# Side-chain edits to a minibinder against a cupin domain-containing protein

A tryptophan on a strand of the target, a cupin domain-containing protein, is the most distinctive residue of the site. The starting design, a helical minibinder of 69 residues, lays its third helix against this ring and the neighboring strands and loops. All structures and outcomes here are model predictions, and none has been checked by experiment.

Target sequence: MQIVEKAGTHGSFKGDAKIFSGEVKVEMMFKANEWRNFSGGLVEFSKGARSAWHTHPKGQTLIVTEGEIITKAEGQKAIIAKKGDVISCPVGVKHFHGASDTSAGAHIALTSEINGKNVEWLELVSDEEYEKALKEARN

Starting binder sequence: DDDLRRVVEALAPQLRARGIDPDELLRLARRIDPARYERNVAAQLQFGDSEESILDYLRRAYEEARRAQ

Here is the predicted structure of the unmutated complex.
């Protein structure tokens, strides 16, 4: 049966400081189920905020919904994605995402899972690493 | 820093039922990479669907930690 899950009715919470730097608001929009192997979340970053480094055992797809999102995969040049852009995060690639240092940004995260696992959180992104990624993305 | 201890203590019977010694899990996690285990437990508490998802993370963490010693 088709259902409509109304925007804003899932509740939101402040992202835990152990896995986010800066102010991050998260809403879990939907969960994986028997016919869908991915979850959906809305993640809103205040300026300067970003996730820790992390990996996804079955990958992740981000859709930028507001402002700009810096995205960095280990070993690759950081990129700033804009509203409407899609960021594809392949299996096992260490990466992070966040807002720019000058404005807020938001994205939907579609995160696939395998055997109940969809993420492994690694170290926080230091201010130095974050600033370096911004410089990379702007050059 | 308290999330790993608190969760492991709360789930100790379930961990033992799976052949996992809660005291050994805590000892290994603290020695090997305490910040990583605290971080992922915090994530499971915030994003996890069920007690089973937390137990599965702890089982994988335990197996990984034992291989690393």
């Amino acid at each position: 049966m088709q259902i409509v899950e109304k925007a804003g009715t899932h509740g939101s919470f402040k992202g835990d400081a152990k896995i986010f730097s800066g102010e991050v608001k998260v809403e879990m929009m939907f969960k994986a189920n028997e016919w869908r192997n991915f979850s959906g979340g809305l993640v809103e970053f205040s300026k300067g905020a970003r996730s820790a480094w992390h990996t996804h055992p079955k990958g992740q797809t981000l859709i930028v919904t507001e402002g700009e999102i810096i995205t960095k995969a280990e070993g690759q040049k950081a990129i700033i994605a804009k509203k409407g852009d899609v960021i594809s995060c392949p299996v096992g690639v260490k990466h992070f995402h966040g807002a720019s240092d000058t404005s807020a940004g938001a994205h939907i995260a579609l995160t696939s899972e395998i055997n109940g696992k969809n993420v492994e959180w690694l170290e926080l992104v230091s201010d130095e690493e974050y600033e370096k990624a911004l410089k990379e993305a702007r050059n | 820093d308290d999330d790993l201890r608190r969760v492991v203590e709360a789930l100790a019977p379930q961990l033992r039922a799976r052949g996992i010694d809660p005291d050994e899990l805590l000892r290994l996690a603290r020695r090997i990479d305490p910040a990583r285990y605290e971080r992922n437990v915090a994530a499971q508490l915030q994003f996890g669907d069920s007690e089973e998802s937390i137990l599965d993370y702890l089982r994988r963490a335990y197996e990984e930690a034992r291989r690393a010693q």

The tryptophan, Trp121, is flanked by Glu120 and Leu122. The target also offers the hydrophobic Phe13, Ile19, Val26 and Met28, along with loop lysines. Each variant is built on, and compared with, the best design so far, called the baseline. All edits are to the binder.

## 1. F47L

The model predicts impaired binding for F47L. Phe47, on helix 3, rests against the target's Phe13, Ile19, Val26 and Met28, whereas leucine reaches only Phe13 and Met28. The binder's Ala42, Ala43 and Asp49 also lose packing. The smaller side chain probably covers this hydrophobic patch less fully.

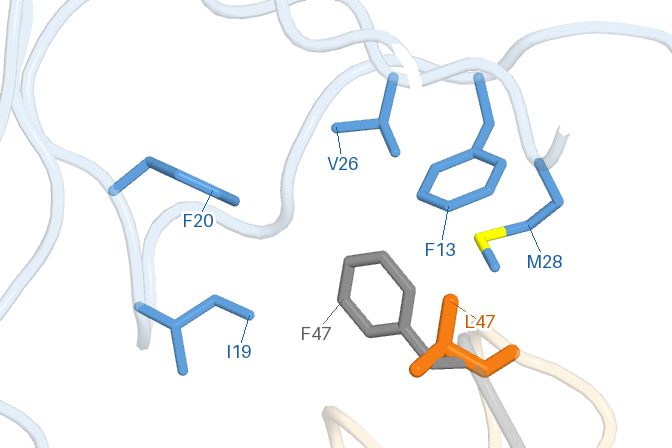
F47L is shown with the old side chain in gray, the new one in orange, and target residues including Phe13, Ile19, Val26 and Met28 in blue. Here and below, any dashes link polar atoms that lie close in one sampled model; the description keeps to bonds found in a majority of the models.

## 2. N40A

Carrying N40A, the binder is expected to be weaker than the baseline. Asn40, on helix 3, hydrogen-bonds to the target's Glu120 and Trp121 backbone, and lies against Trp121. Alanine keeps no steady contact. Packing shifts elsewhere, but the likeliest cause is the missing amide, which suits the polar groups of this strand.

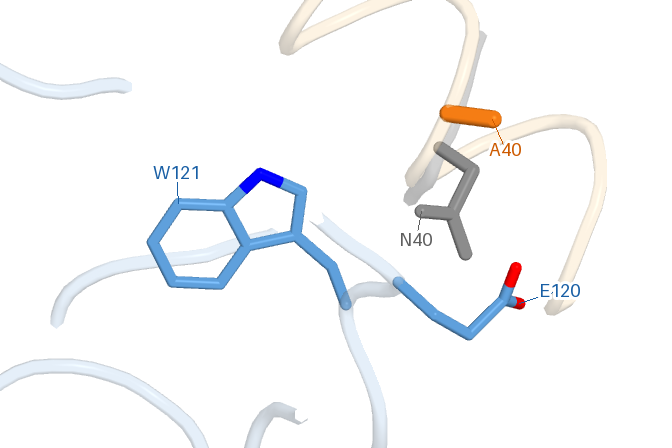
N40A is shown with the target's Glu120 and Trp121.

## 3. E38N and Q46L

The E38N/Q46L variant is predicted to bind far less tightly, and the model cannot place it reliably. On helix 3, Glu38 forms a salt bridge with the target's Lys18, while Gln46 lies along Phe13, Gly15 and Asp16 and hydrogen-bonds to the backbone of Lys14 and Asp16. Asparagine lacks the charge and leucine lacks the amide, so either loss could matter.

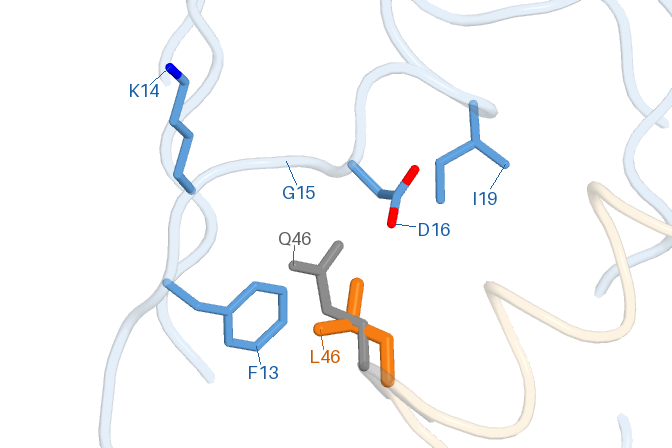
Q46L is shown with the target's Phe13, Lys14, Gly15 and Asp16.

## 4. F47M and R60Y

F47M with R60Y is computed to be unfavorable. Like leucine, Met47 retains only the target's Phe13 and Met28. On helix 4, tyrosine removes a like-charge pairing with the target's Lys117 but merely grazes Lys117 and Glu120. The Glu38 salt bridge and some Ala43 and Asp49 packing also disappear. Poorer hydrophobic coverage is a plausible cause, though the edits are not separated.

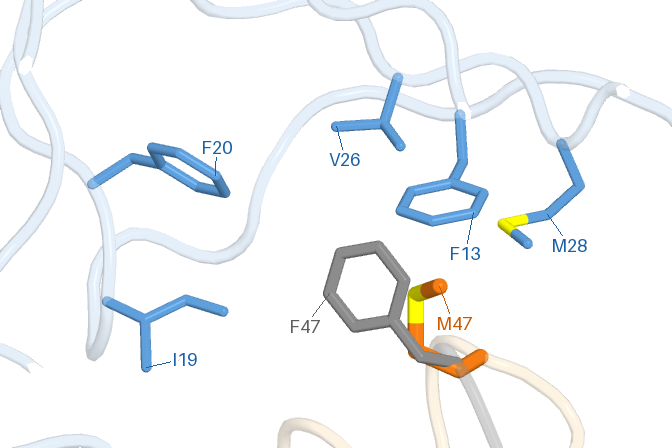
F47M is shown with the target's Phe13, Ile19, Val26 and Met28.

## 5. S53A and R59Q

For S53A with R59Q, the model predicts improved binding. Both sit on helix 4, where neither original residue holds a steady target contact. Ala53 brushes the target's Gly116, Gln59 stays clear, and the binder's Ala42 and Asp49 lose packing. These contacts do not explain the gain, though alanine may stabilize the helix. Both edits enter the baseline.

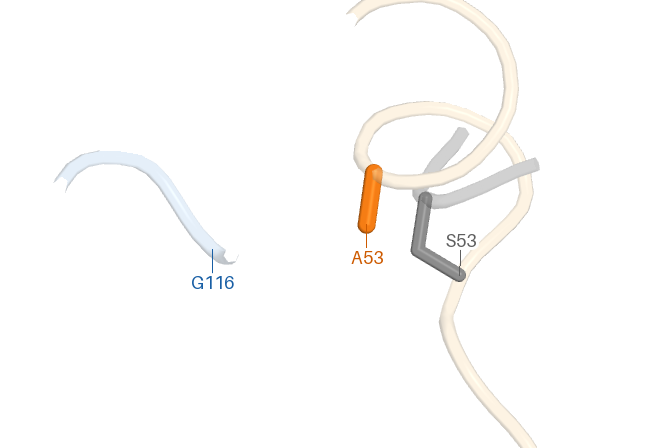
S53A is shown with the target's Gly116.

## 6. R36M and A43V

With R36M and A43V, the binder is expected to be much weaker, and its position becomes uncertain. Arg36, on helix 3, lies against the target's Glu120 and Leu122 and pairs its charge with Glu120, which methionine cannot do. Ala43, on the same helix, nestles against the target's Ile19 and Trp121, where branched valine may not fit.

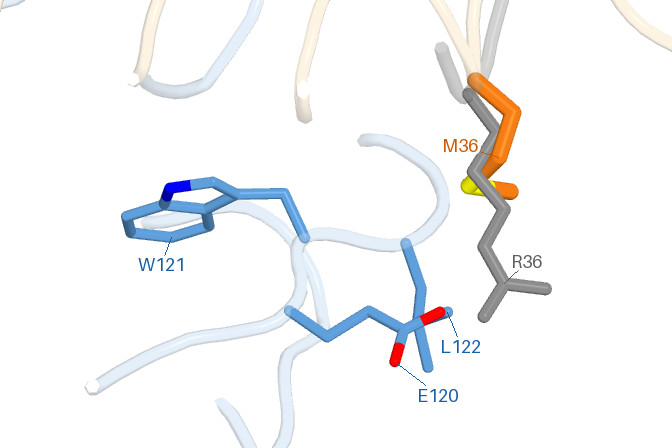
R36M is shown with the target's Glu120, Trp121 and Leu122.

## 7. E38A and A43V

The E38A/A43V variant is modelled as binding far less tightly, with no dependable placement. In this baseline Glu38 only skims the target's Lys18, so alanine removes little direct contact. Crowding by Val43 against Ile19 and Trp121 is therefore the likelier explanation, although it is not isolated.

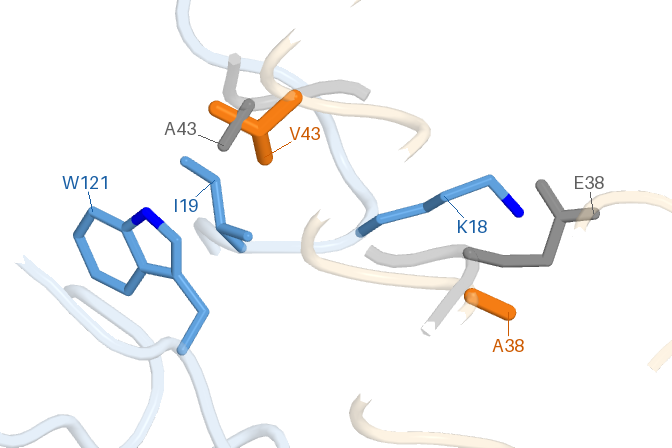
A43V and E38A are shown with the target's Lys18, Ile19 and Trp121.

## 8. R39H

R39H is unfavorable in the prediction. Arg39, on helix 3, stretches across the target's Lys18, Ile19, Trp121 and Leu122, hydrogen-bonding to the backbone of Lys18 and Leu122. Histidine preserves those bonds but lies against Lys18 alone. This suggests that arginine's long, flexible chain matters as well as its polar tip.

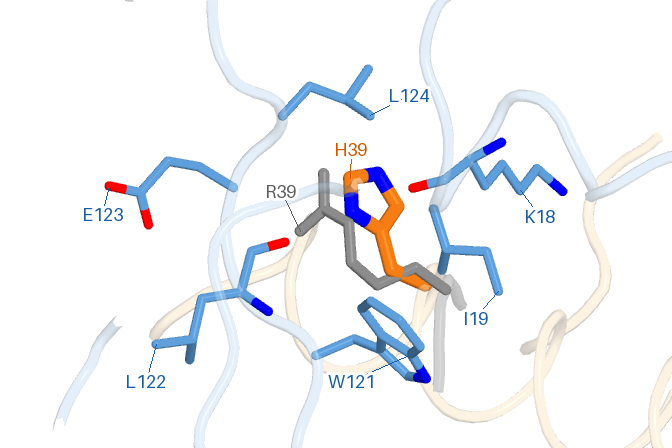
R39H is shown with the target's Lys18, Ile19, Trp121 and Leu122.

## 9. D1Y

The model predicts impaired binding for D1Y. Asp1, in the amino-terminal loop, has only a glancing contact with the target's Lys18, and tyrosine has no steady one. So small a change explains little, though a long-range attraction to the lysine may be lost.

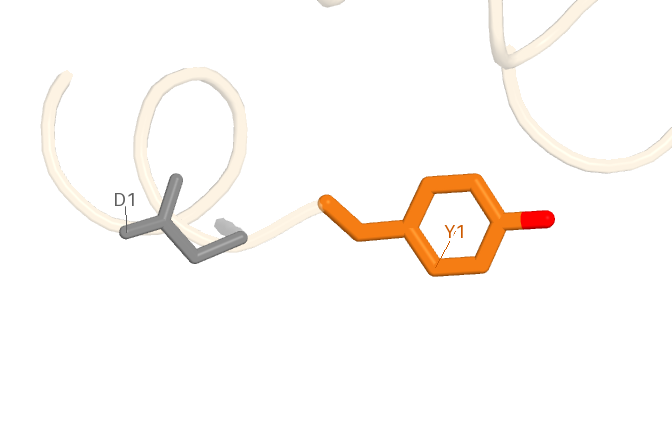
D1Y is shown with the old binder laid onto the new pose and no target residue near enough to draw.

## 10. Q46R and D56G

Carrying Q46R and D56G, the binder is predicted to be far weaker, and the model settles on no trustworthy complex. Arginine is longer than Gln46 and may fail to reproduce its bonds to the target's Lys14 and Asp16 backbone. Asp56 hardly meets the target's Asn115, but glycine there could loosen helix 4.

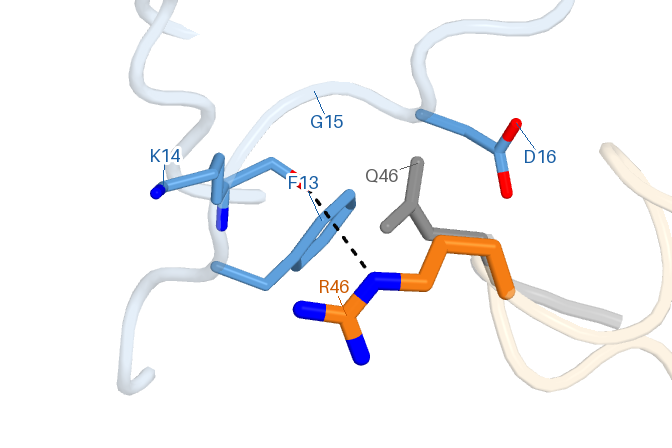
Q46R is shown with the target's Phe13, Lys14, Gly15 and Asp16.

## 11. N40H and F47I

The N40H/F47I variant is expected to bind much less tightly, and its docking is unresolved. Histidine may be too bulky for the bonds Asn40 makes with the target's Glu120 and Trp121. Isoleucine probably covers Phe13, Val26 and Met28 less well than the Phe47 ring. Their separate effects are unknown.

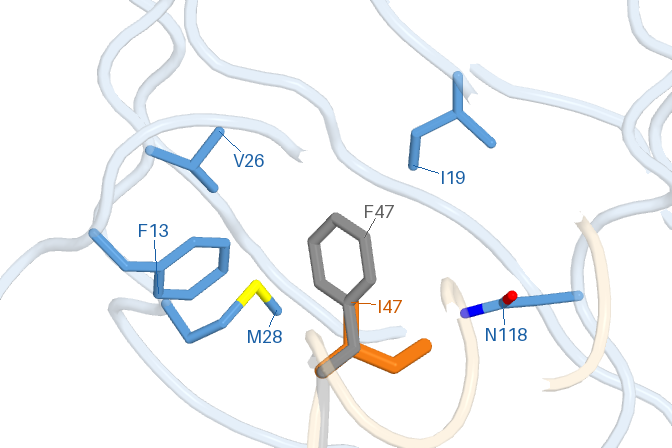
F47I is shown with the target's Phe13, Ile19, Val26 and Met28, the variant being laid onto the earlier design's pose.

## 12. R36Q and Q46S

R36Q with Q46S is computed to be strongly unfavorable. Gln36 trades the salt bridge and packing of arginine for hydrogen bonds to the target's Glu120 and Trp121 backbone. Ser46, apparently too short, loses glutamine's backbone bonds and only grazes the target's Phe13 and Asp16. Arg39 also loses its bond to Lys18, and Phe47 leaves Val26, suggesting that helix 3 is less well seated.

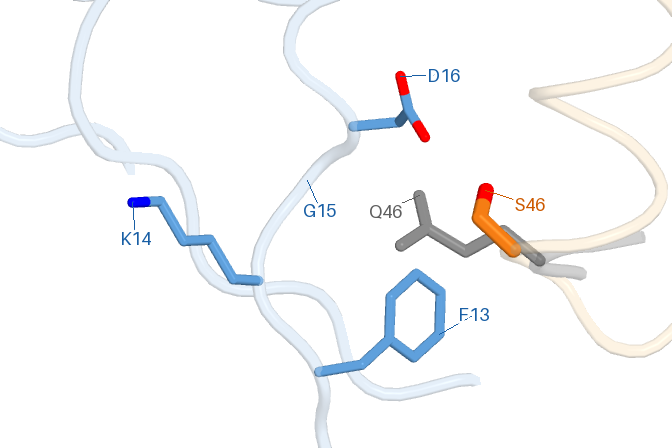
Q46S is shown with the target's Phe13, Lys14, Gly15 and Asp16.

## 13. R39Y and A43V

For R39Y with A43V, the model predicts greatly impaired binding and finds no convincing arrangement. Both original residues meet the target's Ile19 and Trp121. A rigid ring and a branched side chain could each disrupt that close fit.

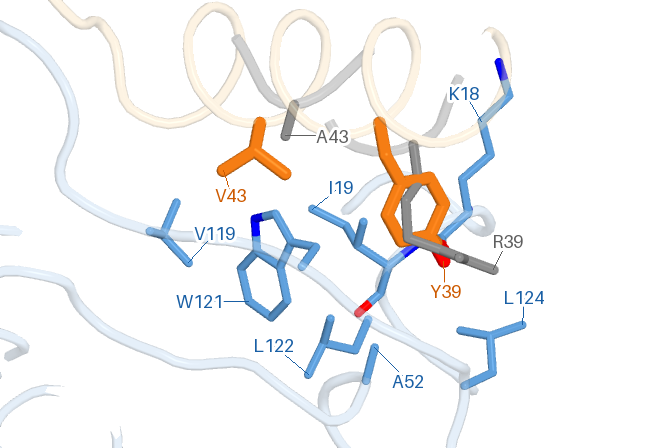
R39Y and A43V are shown with the target's Lys18, Ile19, Trp121 and Leu122.

## 14. E38D

With E38D, the binder is expected to be stronger than the baseline. Where Glu38 skims the target's Lys18, Asp38 lies against it and forms a salt bridge. The shorter acid seems to position its charge better. The binder's Tyr57 also gains a hydrogen bond to Glu120, although its Asp3 comes near the like-charged Asp16. E38D is carried forward.

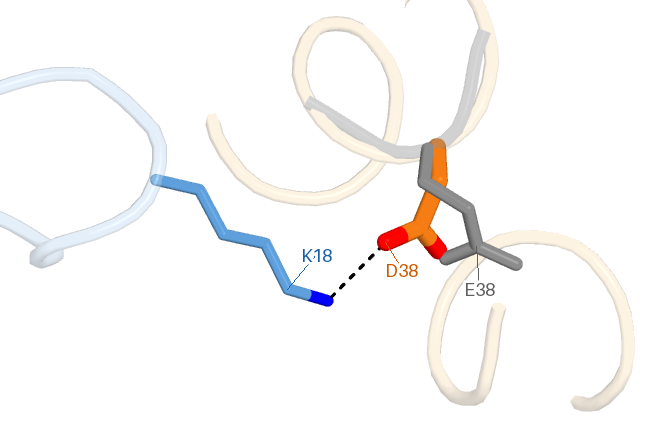
E38D is shown with the target's Lys18.

## 15. R39E and G48Q

The R39E/G48Q variant is predicted to bind far less tightly and cannot be positioned with confidence. Glutamate reverses the charge of Arg39 and cannot donate its hydrogen bonds to the target's Lys18 and Leu122 backbone. Gly48, in the loop after helix 3, brushes the target's Lys31, and glutamine might strain that turn.

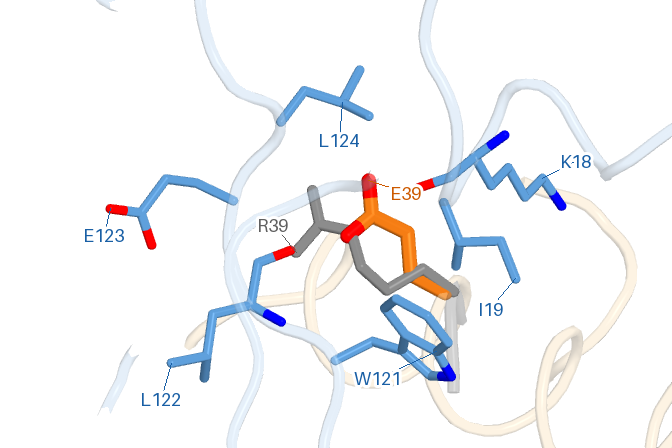
R39E is shown with the target's Lys18, Ile19, Trp121 and Leu122, the variant being laid onto the earlier design's pose.

## 16. I32V and V41I

I32V with V41I is favorable in the prediction. Position 32 on helix 2 and position 41 on helix 3 make no steady target contact before or after. The interface offers no explanation, though the exchange may improve packing within the binder. Both edits join the baseline.

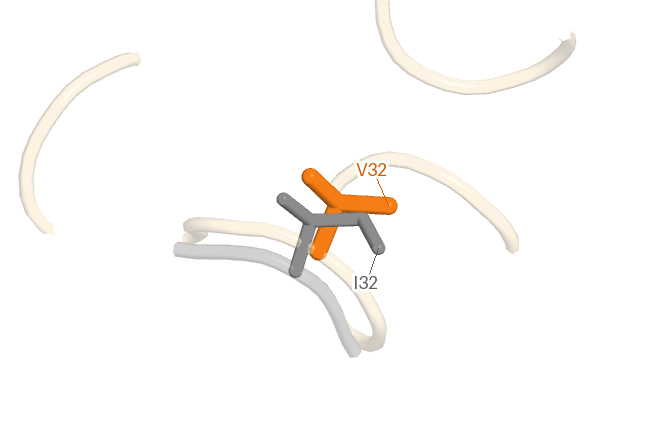
I32V is shown with no target residue near enough to draw.

## 17. R39Y

The model predicts greatly impaired binding for R39Y alone. Tyrosine touches only the target's Leu122, giving up arginine's backbone bond there and its packing against Lys18, Ile19 and Trp121. As with histidine, a ring seems unable to follow the surface that arginine spans.

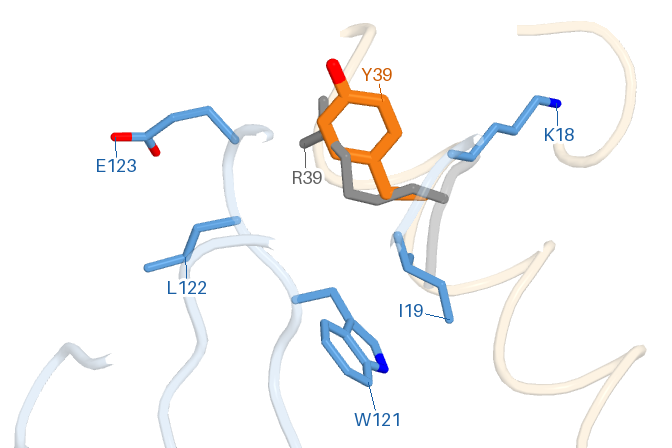
R39Y is shown with the target's Lys18, Ile19, Trp121 and Leu122.

## 18. D38N and A53G

Carrying D38N and A53G, the binder is expected to be much weaker. Neutral Asn38 loses the salt bridge and only brushes the target's Lys18. Gly53 loses a faint contact with the target's Gly116 and may destabilize helix 4. Either edit could contribute.

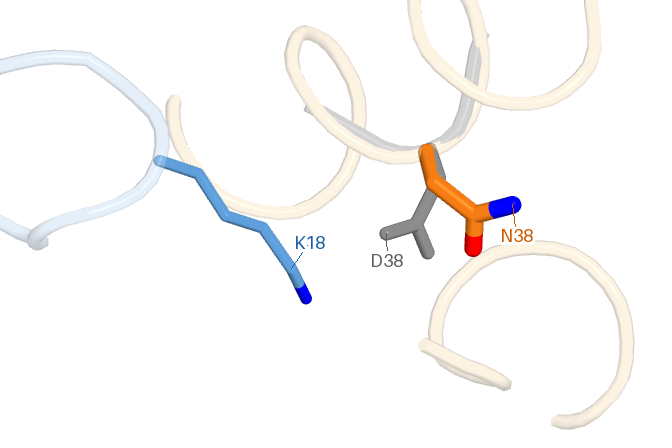
D38N is shown with the target's Lys18.

## Overall best design

The best design is variant 16, which carries I32V, E38D, V41I, S53A and R59Q. It is predicted to bind far better than the starting design, with a confidently modelled interface.

Final binder sequence: DDDLRRVVEALAPQLRARGIDPDELLRLARRVDPARYDRNIAAQLQFGDSEEAILDYLQRAYEEARRAQ

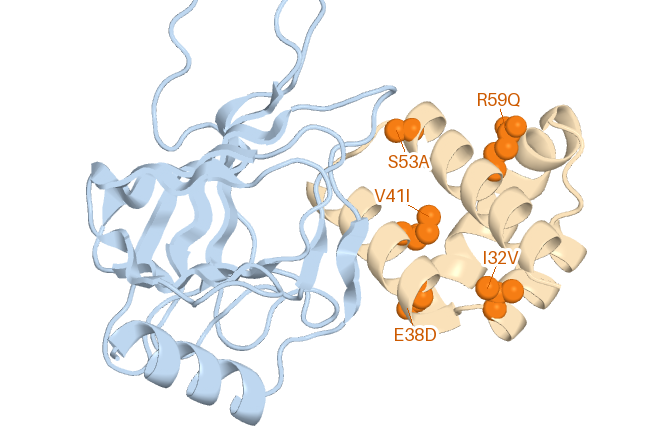
The final complex shows the target in pale blue, the binder in pale orange and side chains that differ from the start as orange spheres.

## What the target favors

The predictions favor an interface carried by helix 3. Single edits support a long arginine at 39 across the target's Lys18, Ile19, Trp121 and Leu122, and an asparagine at 40 bonding to Glu120 and Trp121. They also support a phenylalanine at 47 over Phe13, Val26 and Met28, and a short acid at 38 beside Lys18.

Paired edits suggest, less firmly, keeping Arg36 against the target's Glu120, a small Ala43 against Ile19 and Trp121, and Gln46 along the Lys14 to Asp16 backbone. Conservative edits away from the main contacts can also improve predicted binding.

The predictions disfavor rings at 39, alanine at 40, non-aromatic replacements at 47 and tyrosine at 1. Valine at 43, neutral residues at 38 and glycine in helix 4 also appear best avoided, although each occurs only alongside another edit.